A nanobody against a Nitrospinaceae glycosyltransferase

The chemical problem at this site was one of mixed company. Oily side chains lay near acidic and basic ones, bordered by glycine-rich loops, and any binder covering that surface had to make up for the water it displaced.

The target was a glycosyltransferase from Nitrospinaceae: MSRTNPKAIIIFARNPVPGEVKTRLQSKWDADTVCRIYEAFLEDARLQLMELENVDCFVSIHSSQGADYFDRFKSCGFNVVEQEGVDLGQRMHQAFAKRFSEGYENVVIIGSDSPTLPIEYLRTALESRSDLVLGPSTDGGYYLIGMSGNVTDVFEGVDWGTDRVLFSTLEKVKECGASLTLLPPWYDVDTPQDLLFLETHLGLMEHAGLKGGKTTKSVIEKLNL

The starting nanobody, numbered sequentially along its chain, was: QVQLQESGGGLVQPGGSLRLSCAASGSISSRLAVGWYRQAPGKQREPVAISYAGGSIEYAEPVKGRFTISRDNAQNKVYLQMNSLKPEDTAVYYCWLDFRVFDDDSWGQGTQVTVSS

Structure prediction before any mutation:
Amino acid sequence: MSRTNPKAIIIFARNPVPGEVKTRLQSKWDADTVCRIYEAFLEDARLQLMELENVDCFVSIHSSQGADYFDRFKSCGFNVVEQEGVDLGQRMHQAFAKRFSEGYENVVIIGSDSPTLPIEYLRTALESRSDLVLGPSTDGGYYLIGMSGNVTDVFEGVDWGTDRVLFSTLEKVKECGASLTLLPPWYDVDTPQDLLFLETHLGLMEHAGLKGGKTTKSVIEKLNL
Amino acid sequence: QVQLQESGGGLVQPGGSLRLSCAASGSISSRLAVGWYRQAPGKQREPVAISYAGGSIEYAEPVKGRFTISRDNAQNKVYLQMNSLKPEDTAVYYCWLDFRVFDDDSWGQGTQVTVSS
């Protein structure tokens, strides 16, 4: 792969396989329906990232199997790569390290669970000169992490299976003295209650003339929330 | 990553009981969502019982009133007490642990439960 722009943005995603994505939504909908919701999140993220200028886009897939679903990303100029590492922290570290070794000056990783995320947050992250950029999620993690210049390792020793991830990250930032750009908090969509909120939020965004989430809105309207 | 190992499955007659156990290699706090899923032959994996962070518990409708999820944080274990078992409960049962970043999670290897005469 060949670097074209000075900045990189990476969406961390899973291969959309029924029963393997967004499984907390399966308390109300079957696995095929839940998979279509996740695909809608991915499609809206793809469209949003395509609006960014002067950035190379990546999708980094957590999968042991082929992922031809992401051919649609590749056909739009996305770099399709696989996540490497034994835990989430190592996978993020490796993604940053690889992009910096390729000569990128700013690297941003985002999740795939926030279809309402304002594009301005992505732009702010990509323009930051801080060592670290964080977008905190309301459930105690983060929806975005970015770095400029070099890897700032805030991943070692973090227990990814807890609601203390953001707290542990703060402790790492203090220990290394990293400069920080902090984005506003935002929500991930994980539960049926989150989908109810999401449906209304998308309707309000449309009424207010804000863009985004069109594929997601179309899919969830069919679910009679 | 936390490793999960299930035990306690087996063959049981209709109306019988089994208690599944899931041992975790790391701390299971009340602040984690933990649960049990099952997969019958030829079907998709489905949730059975989830104990959410904050203490709320959700059961799938077919098992409500018959199954009880519990946890022992001191021993890093999660249990599923299954009473009044029916043939349709026959499945591989998986322990599950939710992670808070980028929709990551951890699964056990599964334990077989077979309910037949």

Every structure here was computed, and every effect came from comparing modelled interfaces, with nothing measured. Each mutant was built on the best design so far, which I will call the reference.

Under the first swaps, E58→D and F102→T, the interface was predicted to weaken. In the starting design, the binder's E58 in CDR2 hydrogen-bonded to the target's S27, while F102 in CDR3 sat in a pocket lined by the target's F12, M92, I109, I110, G111, Y142 and Y143. The mutant could not be placed reliably. A shorter acid might have fallen short of the serine, and threonine would have left much of the pocket empty, but the two effects could not be separated.

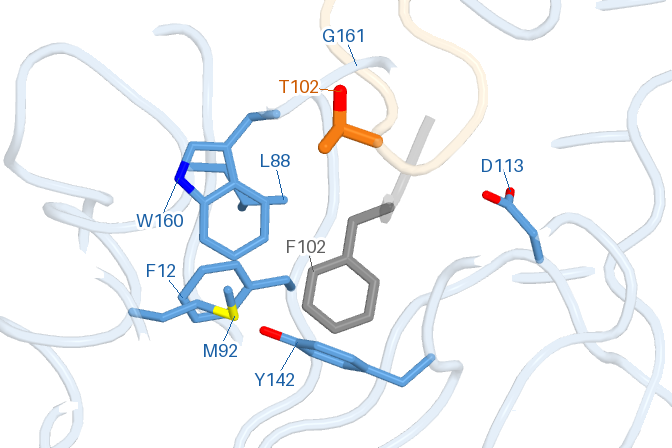
F102→T near the target's F12, M92 and Y142, with the old side chain gray, the new one orange and target residues blue. These views use one predicted model apiece and draw its polar contacts as dashes; the text goes by what most predictions agree on, which may be fewer bonds.

For R100→H with F102→W, predicted affinity declined from the reference. The binder's R100, also in CDR3, had hydrogen-bonded to the backbone of the target's D139 and rested against T162 and D163. The new pose was uncertain, so I can only suggest that histidine lacked the reach, or that tryptophan was too bulky for the pocket.

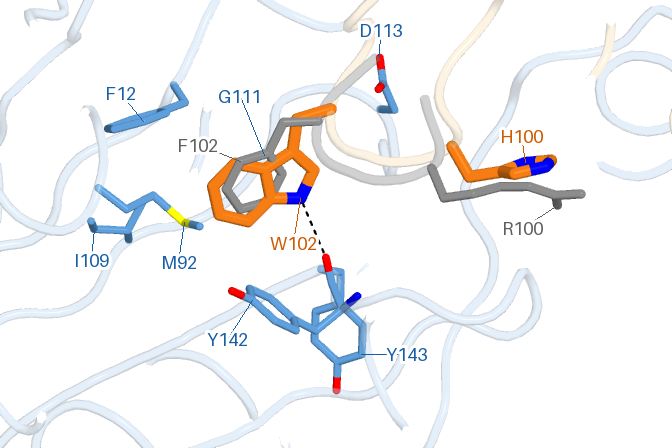
F102→W, from the mutant also carrying R100→H, near the target's F12, M92, I109 and Y143.

With S30→G in place, the modelled nanobody engaged the target better than the reference did. This CDR1 serine had made no lasting contact, whereas glycine formed a backbone-to-backbone hydrogen bond with the target's D163, and the binder's R31 stopped leaning on that residue. Glycine tolerates backbone angles that other residues resist, which may have let the loop turn toward its partner. This mutant became the reference.

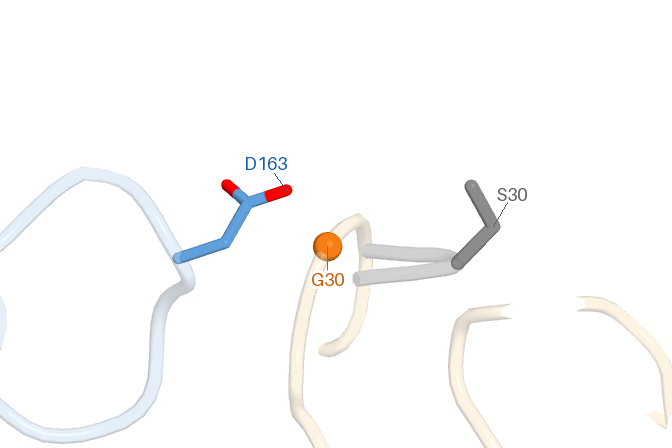
S30→G beside the target's D163, with the old binder laid onto the new pose.

The sequence containing S29→F and G30→L was predicted to bind more loosely. The binder's S29 had no regular partner, but G30 held the bond to the target's D163. No trustworthy pose emerged. Leucine may have denied the loop its glycine-dependent shape, although the added phenylalanine could also have interfered.

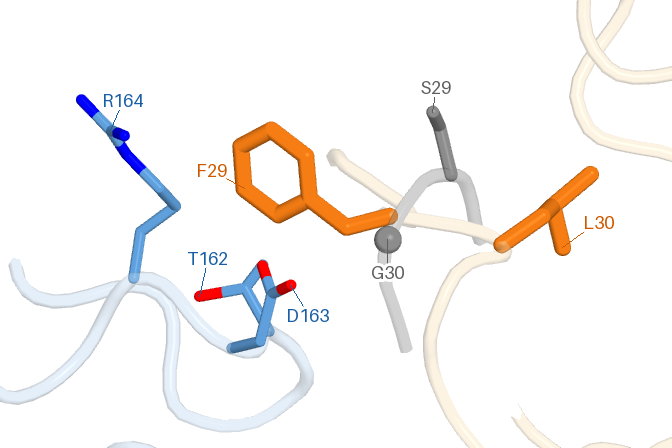
S29→F and G30→L near the target's T162, D163 and R164.

Under D98→T and F99→Y, both in CDR3, the computed interface became much stronger. The binder's D98 had formed a salt bridge with the target's R24, which threonine only grazed. Tyrosine kept the phenylalanine's contact with the target's W160 but not with G161. Elsewhere, the binder's Y52 settled against the target's R24, and R100 gained packing on G161 and a hydrogen bond to the backbone of T162. The benefit may thus have come from neighbours fitting better, though neither swap could claim it alone. Both were carried forward.

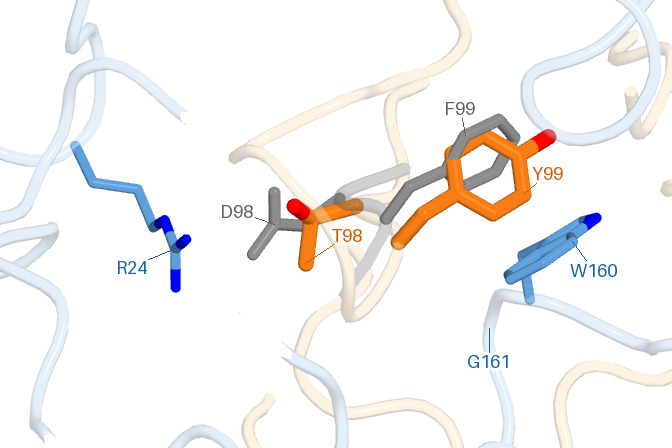
D98→T and F99→Y with the target's R24, W160 and G161.

The affinity forecast for F102→D with D103→Y was a steep decline. In the reference, the binder's F102 filled the pocket, while D103 made salt bridges with the target's K22 and R24 and a backbone hydrogen bond to R14. The mutant's position was unresolved. Burying a carboxylate among oily side chains is costly and seemed a likely cause, but the tyrosine may have contributed.

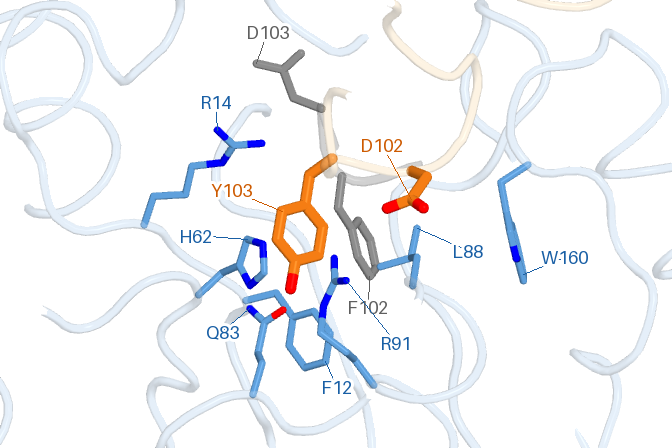
F102→D and D103→Y near the target's F12, R14, L88 and R91, with the mutant laid onto the earlier design's pose.

With R31→V and D103→G in place, the target was predicted to be engaged better. In CDR1, valine kept the arginine's packing on the target's G161 but gave up a salt bridge with D159. Glycine surrendered the bridges to the target's K22 and R24, yet also removed a negative charge from beside the target's D113 and D190. The binder's V101, F102 and D104 gained contacts with the target's M92, I145 and L88, respectively. Relief of repulsion and a snugger CDR3 were plausible explanations, although the swaps were not tested separately. The pair joined the reference.

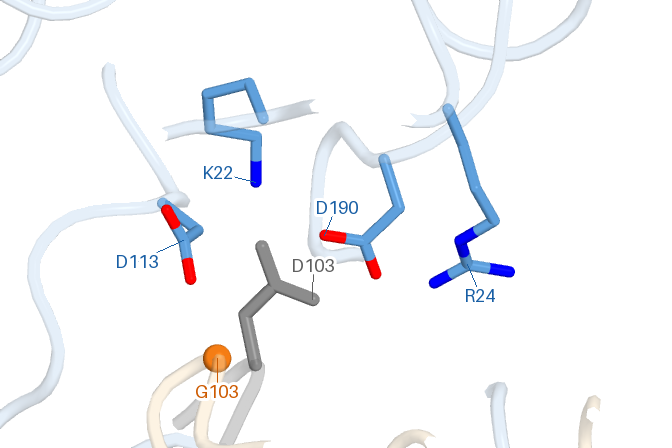
D103→G among the target's K22, R24, D113 and D190.

The sequence containing R100→F alone bound far more loosely in the prediction. The ring still lay along the target's G140 and G161 through D163, and the backbone bond to W160 survived. What vanished were the arginine's hydrogen bonds to the backbone of the target's D139, G161 and T162. The binder's V101 and F102 also lost their contacts with the target's M92 and I145, and L32 lost a backbone bond to G161. I inferred that this position needed hydrogen-bond donors as well as bulk.

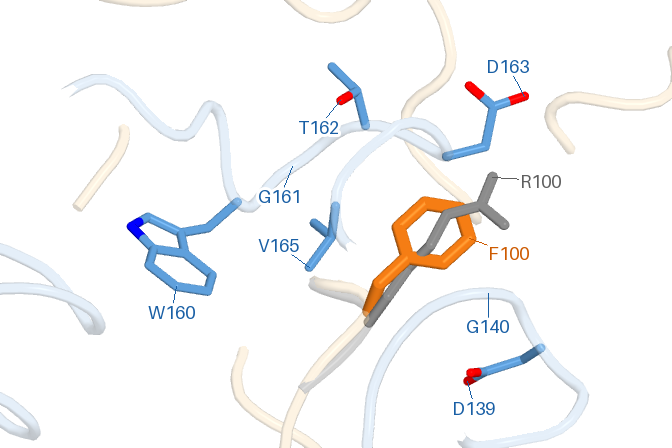
R100→F beside the target's D139, G140 and W160 through D163.

Under R100→H and F102→I, the interface was expected to be much weaker. No dependable pose was found. Histidine probably could not span the target backbone as the binder's arginine had, and branched isoleucine, although oily, may have been a poor substitute for a flat ring in the pocket.

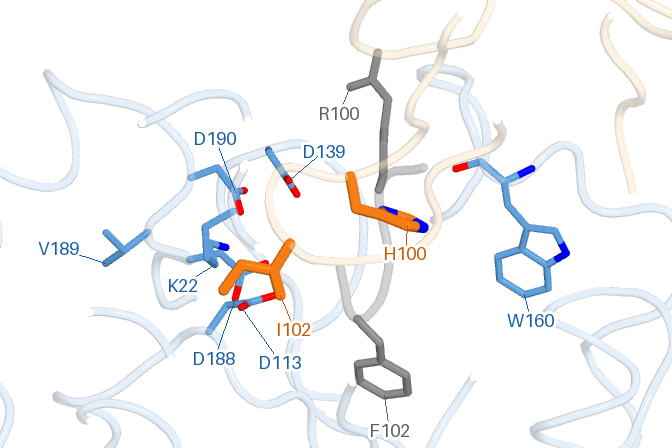
R100→H and F102→I near the target's D113, D139 and W160, with the mutant laid onto the earlier design's pose.

For D104→G with D105→A, computed affinity fell below the reference. The binder's D104 had packed against the target's L88 and paired with R91, while D105 had paired with R14. Both replacements merely brushed R14. These CDR3 acids had faced basic partners, so losing one or both salt bridges was the natural explanation.

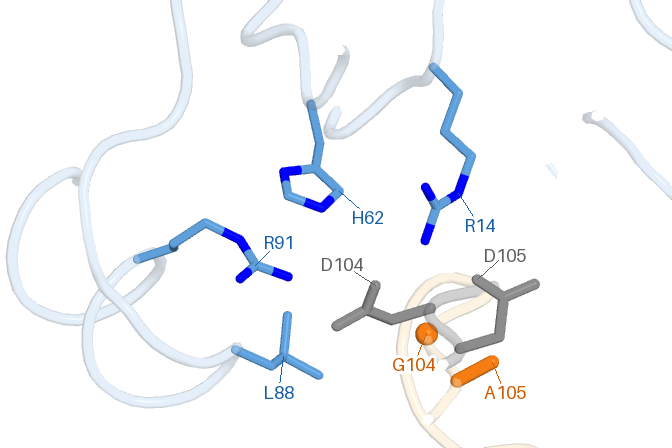
D104→G and D105→A near the target's R14, L88 and R91.

With T98→Y in place, the modelled target was engaged less well. The binder's threonine had made only glancing contacts, whereas tyrosine packed on the target's R24 and hydrogen-bonded to D190. Those gains did not explain the decline. Perhaps the large ring strained the loop, but the contacts could not establish that.

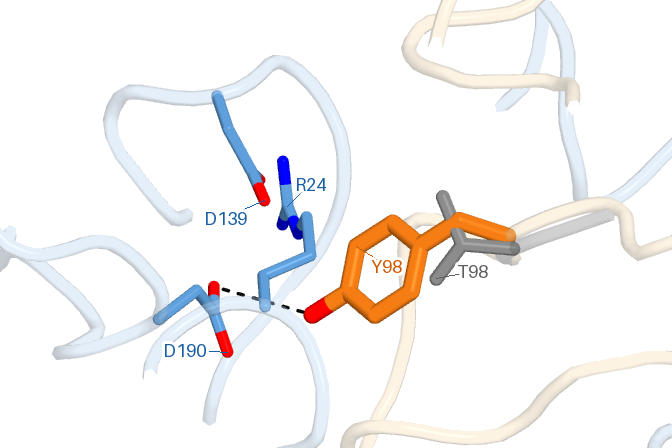
T98→Y with the target's R24, D139 and D190.

The sequence containing G103→R and D104→Y was predicted to bind much more loosely. The new arginine formed salt bridges with the target's D139, D188 and D190, but also approached its positively charged R24. Tyrosine packed on the target's R14, H62 and L88 and hydrogen-bonded to Q83, while forfeiting the bridge to R91. The binder's F102 also lost touch with the target's I145. Repulsion, crowding or the missing acid might each have outweighed the new contacts.

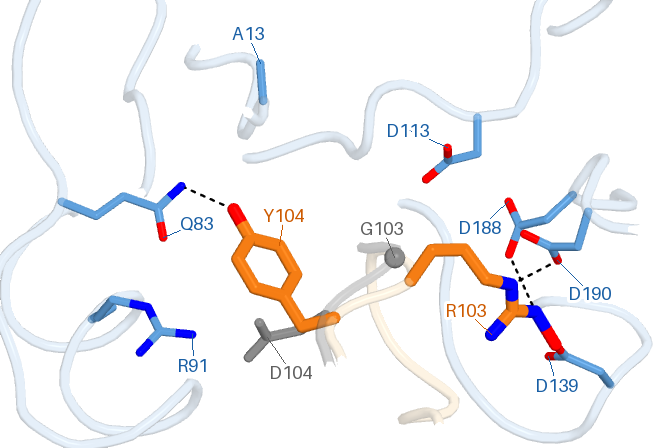
G103→R and D104→Y among the target's Q83, R91, D139, D188 and D190.

Under R100→K and F102→A, the predicted interface weakened sharply. The pose was too doubtful for contacts to be read. Lysine kept the binder's positive charge but lacked arginine's broad array of donors for the target backbone, and alanine would have left the pocket nearly vacant. Either could have mattered.

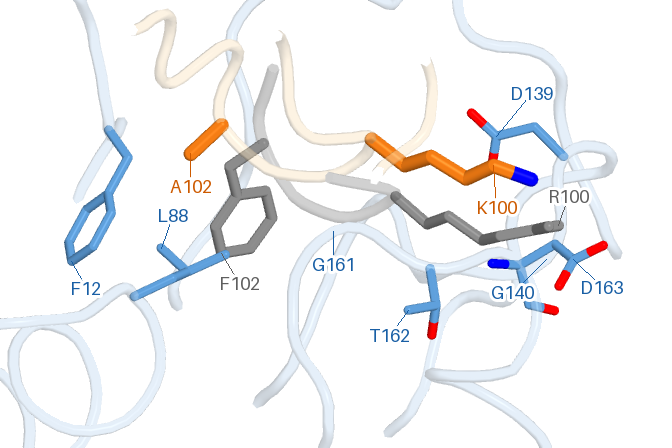
R100→K and F102→A near the target's F12, L88, D139 and G161.

For G30→A, the affinity prediction was a decline from the reference. Alanine touched the target's T162 but lost the backbone bond to D163, and the binder's V101 and F102 slipped away from the target's M92 and I145. As with serine, even a small side chain seemed to disfavor the shape that glycine allowed.

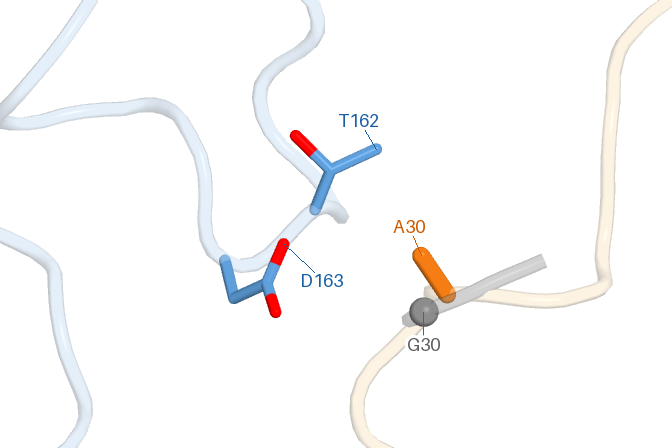
G30→A beside the target's T162 and D163.

The best design overall therefore carried S30→G, R31→V, D98→T, F99→Y and D103→G. It was predicted to bind far better than the start, with a confidently modelled interface.

Its sequence was: QVQLQESGGGLVQPGGSLRLSCAASGSISGVLAVGWYRQAPGKQREPVAISYAGGSIEYAEPVKGRFTISRDNAQNKVYLQMNSLKPEDTAVYYCWLTYRVFGDDSWGQGTQVTVSS

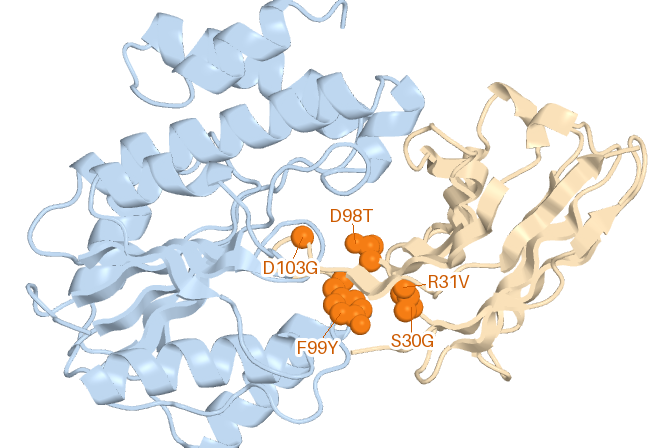
The final complex, with the target pale blue, the binder pale orange and side chains that differ from the start shown as orange spheres.

So what did this target want? The predictions favored a CDR3 with arginine at 100, donating hydrogen bonds to the target's backbone, and phenylalanine at 102, filling the oily pocket, although 102 was never changed alone. Beside them, the binder's Y99 and V101 packed on the target's W160, and acids at 104 and 105 met the target's R91 and R14. In CDR1, the models favored glycine at 30, with its backbone bond to the target's D163. Threonine at 98, glycine at 103 and valine at 31 also belonged to the favored design, each having arrived as half of a pair. The predictions argued against a side chain at 30, bulk at 98 or 103, replacing R100 or F102, and removing both acids at 104 and 105, and they did not reliably reward extra contacts or salt bridges.